# Nanobody design against a bacterial methyltransferase

The target is a bacterial methylated-DNA--[protein]-cysteine S-methyltransferase.

Target sequence: MKNTPKTNFQSTVYAVVSSIPKGCVATYGQVAALAGRPGAARAVGTCMSSNKDTKTVPCHRVVASNGTLAGYAYGEGLSTKKKLLQKEGVSFKLNGTTVDLAVSQWKPKGR

Starting nanobody, numbered sequentially rather than by an antibody scheme: QVQLQESGGGLVQAGGSLRLSCAASGNISSLGFTGWYRQAPGKEREFVAAINSDGNAIYADSVKGRFTISRDNAKNTVYLQMNSLKPEDTAVYYCASGFPKYWGQGTQVTVSS

The predicted pose of the binder on its target:
């Protein structure tokens, strides 16, 4: 086998992230909680860096709890992530580098 | 709040096919992904497949190429077409939604050799 199989948590995280609408973001902690492991934000970050299919799993839509972009494994890193989010209509604060979570954070039903 | 009802399970010989259905009592397109997990005796519940509201699907590596998940928004129903079934696929299959917050009661799939 050329690839290590995805874990159950990793697969659930990818399914959660795939559900984030265009124009919205979720925080790493939000994704962890939705995937059934509140407090596992760092593990979600690892799943995002391991993602090989950004079309199906839009990891650029996952941001830090304060709205900063934190990291991105593709292109020019954070500048690419910012461009993708701007293209999708995500709102940034006046500093131009921090997502305005009050406006753009995903609010899935069933809280 | 949301109730999920699985159907379509049963006994099938290896190499055969089954189609599972998950009918929801509430609007599942706003609940993030809807999908399937399975649990064999003595094992932890494992992810099988999920589909989001845009129709994009995620599969466990063990079922990729053999199982297909789909949805019918008009019927508020998600399907799992299971082809080329193996004895290792024997499990109780659970429909899940809401990341997953909501679970069905499960349907037994038994694949005999």
């Amino acid at each position: 086998m050329k690839n290590t199989p995805k874990t159950n948590f990793q697969s659930t995280v990818y399914a959660v992230v795939s559900s984030i609408p265009k124009g919205c973001v979720a925080t790493y902690g939000q994704v962890a909680a939705l995937a059934g492991r509140p407090g596992a934000a760092r593990a979600v970050g690892t799943c995002m860096s391991s993602n090989k299919d950004t079309k199906t799993v839009p990891c650029h839509r996952v941001v830090a709890s304060n709205g900063t972009l934190a990291g991105y494994a593709y292109g020019e890193g954070l500048s690419t992530k910012k461009k993708l989010l701007q293209k999708e209509g995500v709102s940034f604060k006046l500093n131009g580098t921090t997502v305005d979570l009050a406006v753009s954070q995903w609010k899935p039903k069933g809280r | 709040q949301v109730q999920l009802q699985e159907s379509g399970g049963g006994l099938v010989q290896a190499g055969g096919s089954l189609r599972l259905s998950c009918a929801a009592s509430g609007n599942i397109s706003s609940l993030g992904f809807t999908g399937w997990y399975r649990q064999a005796p003595g094992k932890e519940r494992e992810f099988v497949a999920a589909i989001n509201s845009d129709g994009n699907a995620i599969y466990a590596d063990s079922v990729k190429g053999r199982f297909t998940i789909s949805r019918d928004n008009a019927k508020n129903t998600v399907y799992l077409q299971m082809n080329s079934l193996k004895p290792e696929d024997t499990a109780v299959y659970y429909c899940a939604s809401g990341f997953p917050k909501y679970w069905g009661q499960g349907t037994q799939v038994t694949v005999s050799s």

Every structure here, and every gain, loss or lack of change, is computed rather than measured.

## The CDR1 and CDR2 contacts

The first variant carries Phe33Val, in CDR1 of the nanobody. Phe33 rests against the target's Ala15 and Val16, and its backbone hydrogen-bonds to target Ser19. The result is a large predicted loss, so the starting design remains the template, the best design so far. No reliable binding pose emerges, probably because valine is too short to cover this nonpolar patch of helix.

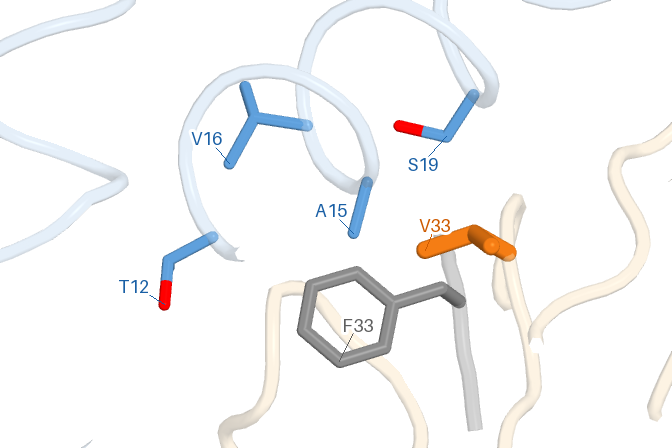
Phe33Val, with the old side chain gray, the new one orange, and target Thr12, Ala15, Val16 and Ser19 blue. These views use one predicted model apiece and draw its polar contacts as dashes; some don't hold up in repeat predictions, and the text doesn't count them.

Asn52Gln lengthens a CDR2 side chain that hydrogen-bonds to the backbone of target Ser18 and lies against both Ser18 and Ser19. This variant ranks far lower than the template and cannot be placed with confidence. The amide is retained, which suggests that the extra methylene group does not fit.

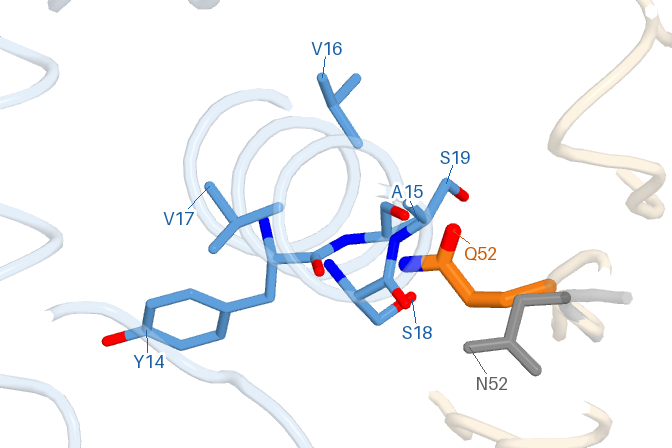
Asn52Gln, laid onto the template's pose, near target Ala15, Ser18 and Ser19.

Asp54Glu, also in CDR2, extends an acidic residue that has no steady contact with the target. The variant is predicted to bind more tightly and becomes the template. Glu54 makes no steady contact either, and the binder's Asn52 stops packing against target Ser19. The contacts do not explain the gain.

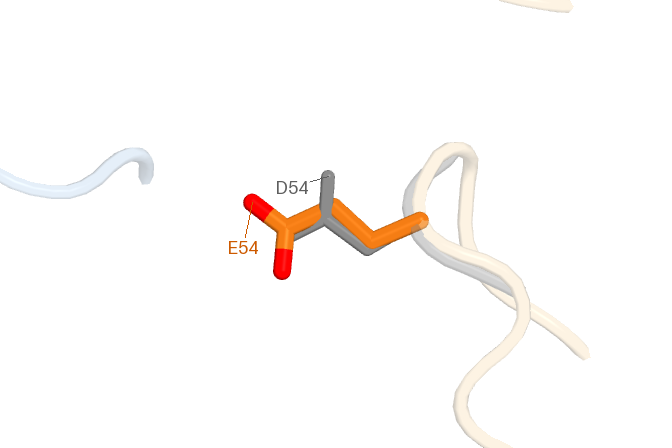
Asp54Glu, with no target residue close enough to be drawn.

Ile58Glu puts a charge in CDR2 where isoleucine lies against target Tyr14. By the score it is far inferior to the new template, and its pose is uncertain. A carboxylate is costly to strip of water and is probably a poor partner for the aromatic ring.

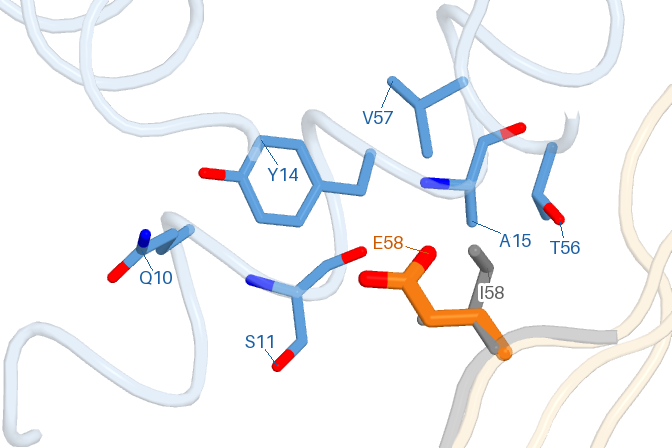
Ile58Glu, laid onto the template's pose, near target Tyr14, Ala15 and Thr56.

Phe33Trp enlarges the ring that covers target Ala15 and Val16. The variant is predicted to bind much more weakly, with no dependable pose. Aromatic character alone is evidently insufficient, and the indole may be too bulky for a site that valine underfills.

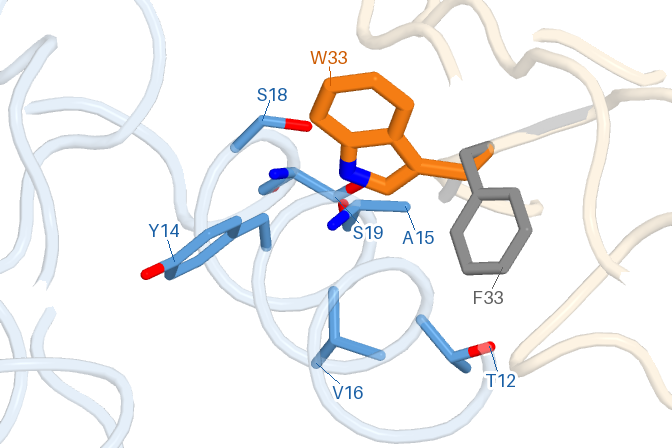
Phe33Trp, laid onto the template's pose, near target Ala15, Val16 and Ser19.

## The end of CDR3 and the CDR2 face

Tyr102Glu replaces a CDR3 aromatic residue that makes no lasting contact with the target. The variant ranks lower. Glu102 finds no steady partner, even with the target's positively charged Arg111 in the vicinity, so the contacts leave this loss unexplained.

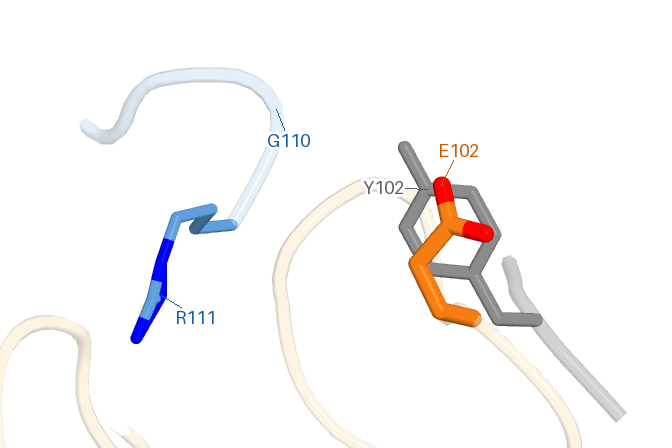
Tyr102Glu, shown with target Gly110 and Arg111.

Ile58Met keeps a hydrophobic residue at the position touching target Tyr14, but makes it longer and unbranched. A large predicted loss follows, and the complex has no convincing arrangement. The site seems to need more than hydrophobicity, perhaps the stiffer, branched shape of isoleucine.

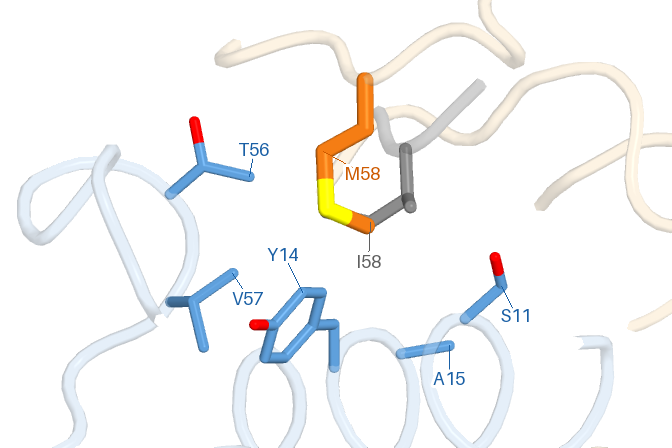
Ile58Met, shown with target Tyr14, Ala15, Thr56 and Val57.

Tyr102Asp puts a shorter acid in place of the same tyrosine, which has no regular partner on the target. It is inferior to the template by the score. Asp102 also stays out of steady contact. Since both acids lose ground, tyrosine may help support the CDR3 loop, although the contacts cannot show this.

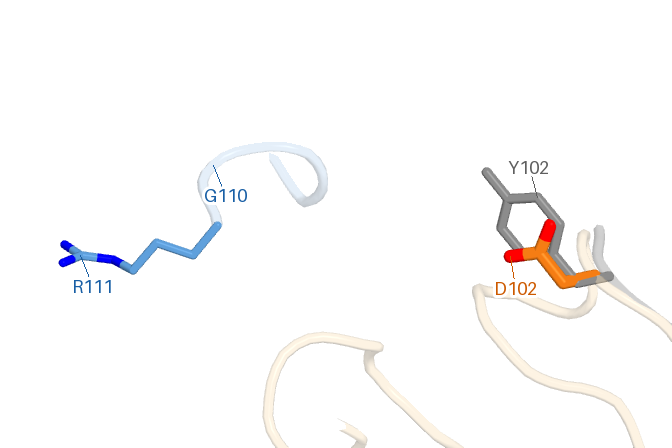
Tyr102Asp, shown with target Gly110 and Arg111.

Asn52Thr changes the residue that, in the current template, touches target Ser18 and hydrogen-bonds to its backbone. The ranking is essentially unchanged, and the mutation is not carried forward. Thr52 lacks that hydrogen bond but sits against target Ser18 and Ser19. Elsewhere, binder Asn56 gains a hydrogen bond to target Ser18, while binder Ile58 and Asp61 pick up contacts with target Ala15 and Pro5, respectively. A compact residue apparently fits here, and the new contacts may offset the missing bond.

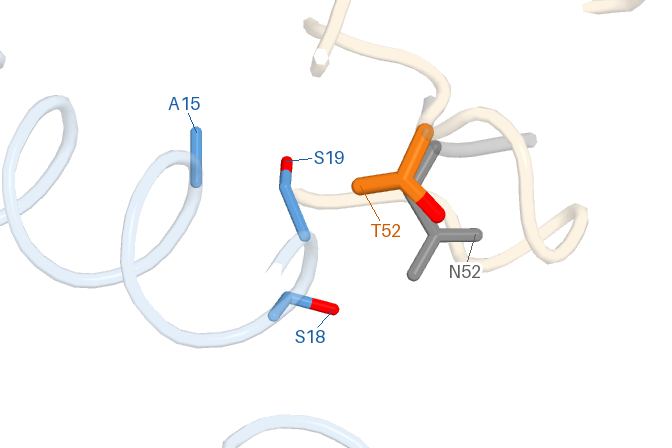
Asn52Thr, shown with target Ala15, Ser18 and Ser19.

## Around the target's Val16 and Ser19

Phe99Ser removes a CDR3 ring that nestles among target Val16, Leu34, Trp106 and Pro108. The variant is predicted to bind far more weakly and has no trustworthy pose. A small polar side chain presumably leaves this hydrophobic pocket, formed by distant parts of the target chain, unfilled.

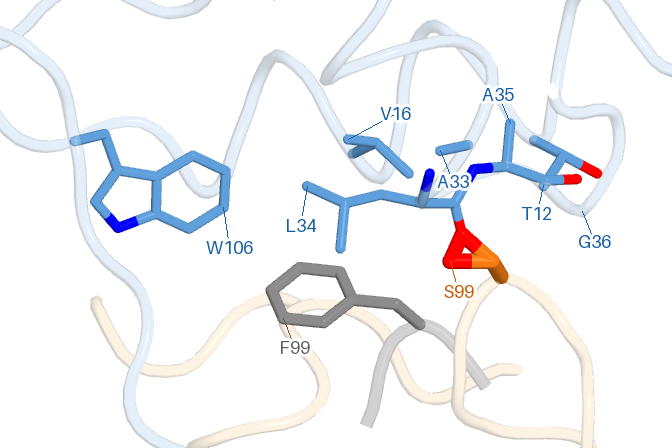
Phe99Ser, shown with target Val16, Leu34 and Trp106.

Ser30Leu adds nonpolar bulk in CDR1, where the template's serine only grazes target Lys109. It ranks far lower, and no clear binding mode is found. So light a contact hardly accounts for the loss; leucine may crowd the lysine or alter the shape of the loop.

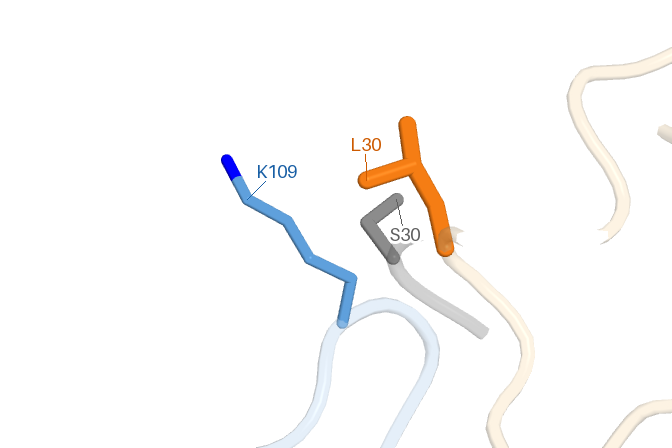
Ser30Leu, shown with target Lys109.

Phe33Leu offers target Ala15 and Val16 an aliphatic side chain in place of the ring that covers them. The predicted loss is large, and the pose is again unreliable. Taken with valine and tryptophan, this suggests that the site selects for both the size and the flatness of phenylalanine.

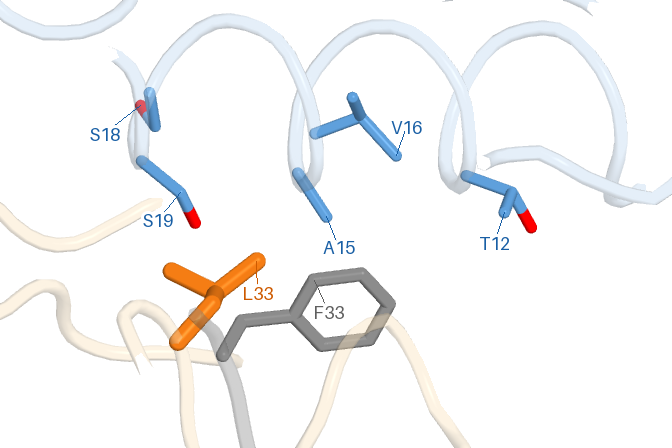
Phe33Leu, shown with target Ala15, Val16 and Ser19.

Asn52His substitutes an imidazole for the amide that bonds to the backbone of target Ser18. The variant is far inferior by the score and cannot be positioned reliably. Histidine and glutamine can both form hydrogen bonds, yet only the smaller threonine is tolerated, so space is the likelier constraint.

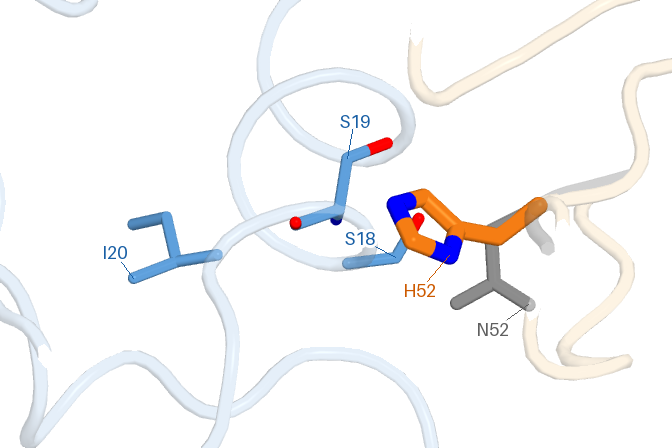
Asn52His, laid onto the template's pose, near target Ser18, Ser19 and Ile20.

Gly32Asp introduces a charged side chain at a CDR1 glycine that just brushes target Ser19. Much weaker binding is predicted, with no well-defined complex. The charge, the added volume or the reduced backbone freedom could each be responsible.

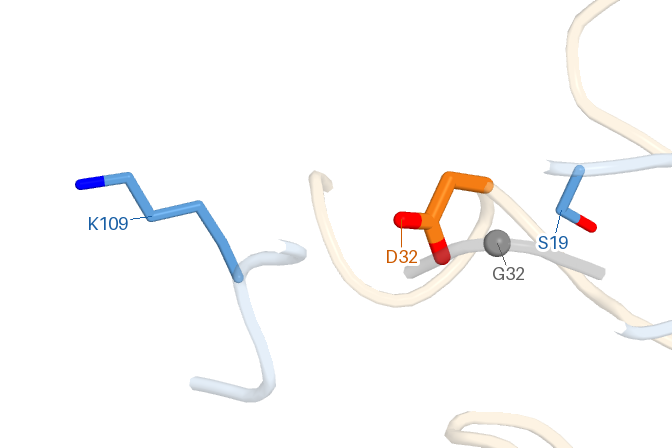
Gly32Asp, laid onto the template's pose, near target Ser19 and Lys109.

Gly32Ser makes a smaller, uncharged addition at the same light contact with target Ser19. It too ranks far lower and lacks a credible pose. Charge alone therefore cannot explain both results. More likely there is no room for a side chain, or the loop needs a conformation that glycine adopts most easily.

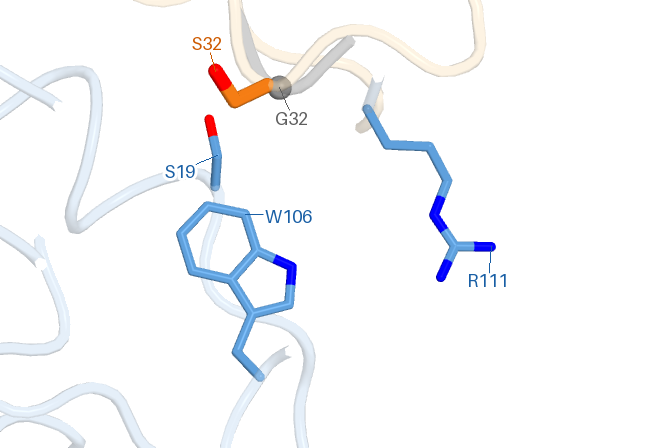
Gly32Ser, shown with target Ser19, Trp106 and Arg111.

## Beside the target's Tyr14 and Thr12

Ile58Val trims one carbon from the side chain lying on target Tyr14 while keeping its branching. The outcome is a large predicted loss, with the binding geometry left in doubt. Because glutamate, methionine and valine all fare badly, the fit probably depends on isoleucine's length, shape and hydrophobicity together.

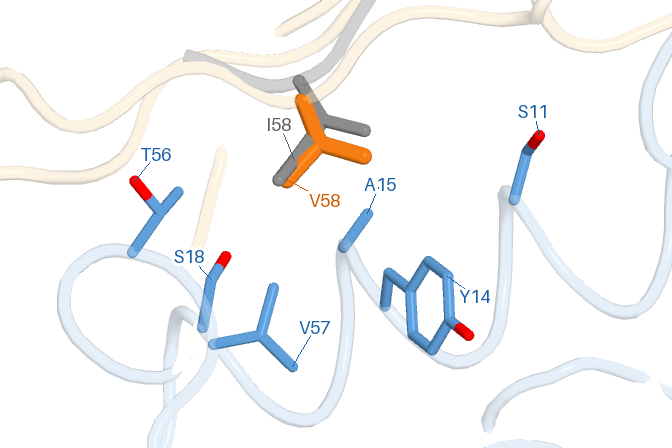
Ile58Val, shown with target Tyr14, Ala15 and Thr56.

Pro100Leu alters the CDR3 residue after Phe99, where proline makes only glancing contact with target Thr12. The variant is predicted to bind much more tightly and becomes the template. Leu100 lightly touches target Thr12, Leu34, Ala35 and Gly36. In addition, binder Phe47 now packs against target Asn8, and binder Ile58 against target Ala15. Leucine's own contacts are slight, so part of the gain may come from releasing proline's backbone constraint and letting the whole interface settle.

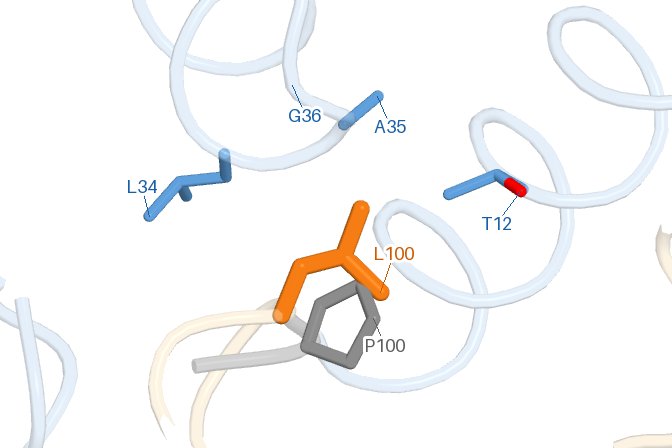
Pro100Leu, shown with target Thr12, Leu34, Ala35 and Gly36.

## The interface as a whole

The best design combines Asp54Glu and Pro100Leu, and it ranks far higher than the starting nanobody.

Final sequence: QVQLQESGGGLVQAGGSLRLSCAASGNISSLGFTGWYRQAPGKEREFVAAINSEGNAIYADSVKGRFTISRDNAKNTVYLQMNSLKPEDTAVYYCASGFLKYWGQGTQVTVSS

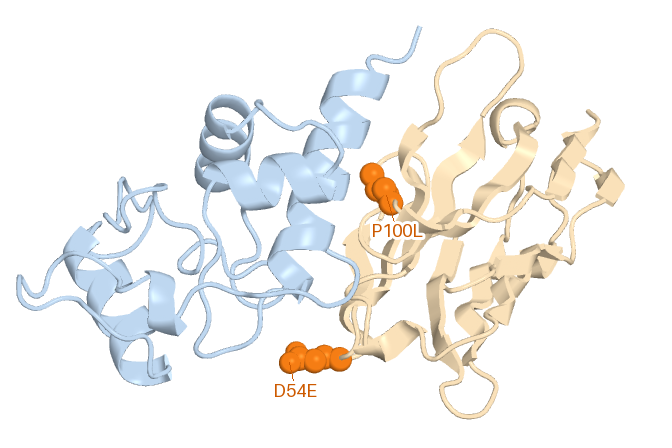
The final complex, with the target pale blue, the binder pale orange, and the Asp54Glu and Pro100Leu side chains as orange spheres.

The predictions favor a binder that closely fits the target helix running through Asn8 to Ser19. In the confidently modelled final complex, binder Phe33 covers target Ala15 and Val16, and binder Ile58 meets target Tyr14, Ala15 and Thr56. Binder Phe99 sits among target Val16, Ser19, Leu34, Trp106 and Pro108. Every replacement tried at these three hydrophobic positions brings a large predicted loss.

Polar contacts surround this core. Binder Asn52 bonds to the backbone of target Ser18, although a compact threonine does about as well. In the nanobody framework, Tyr37 hydrogen-bonds to target Thr12, and the backbones of Arg45 and Phe47 bond to target Asn8. No variant tests those framework residues, or binder Lys101, which lies close to the like charge of target Arg111.

On the binder, then, the predictions favor phenylalanine at 33 and 99, isoleucine at 58, a small polar residue at 52, leucine over proline at 100, and glutamate over aspartate at 54. They disfavor a side chain at 32, leucine at 30, extra bulk at 52 and an acid at 102.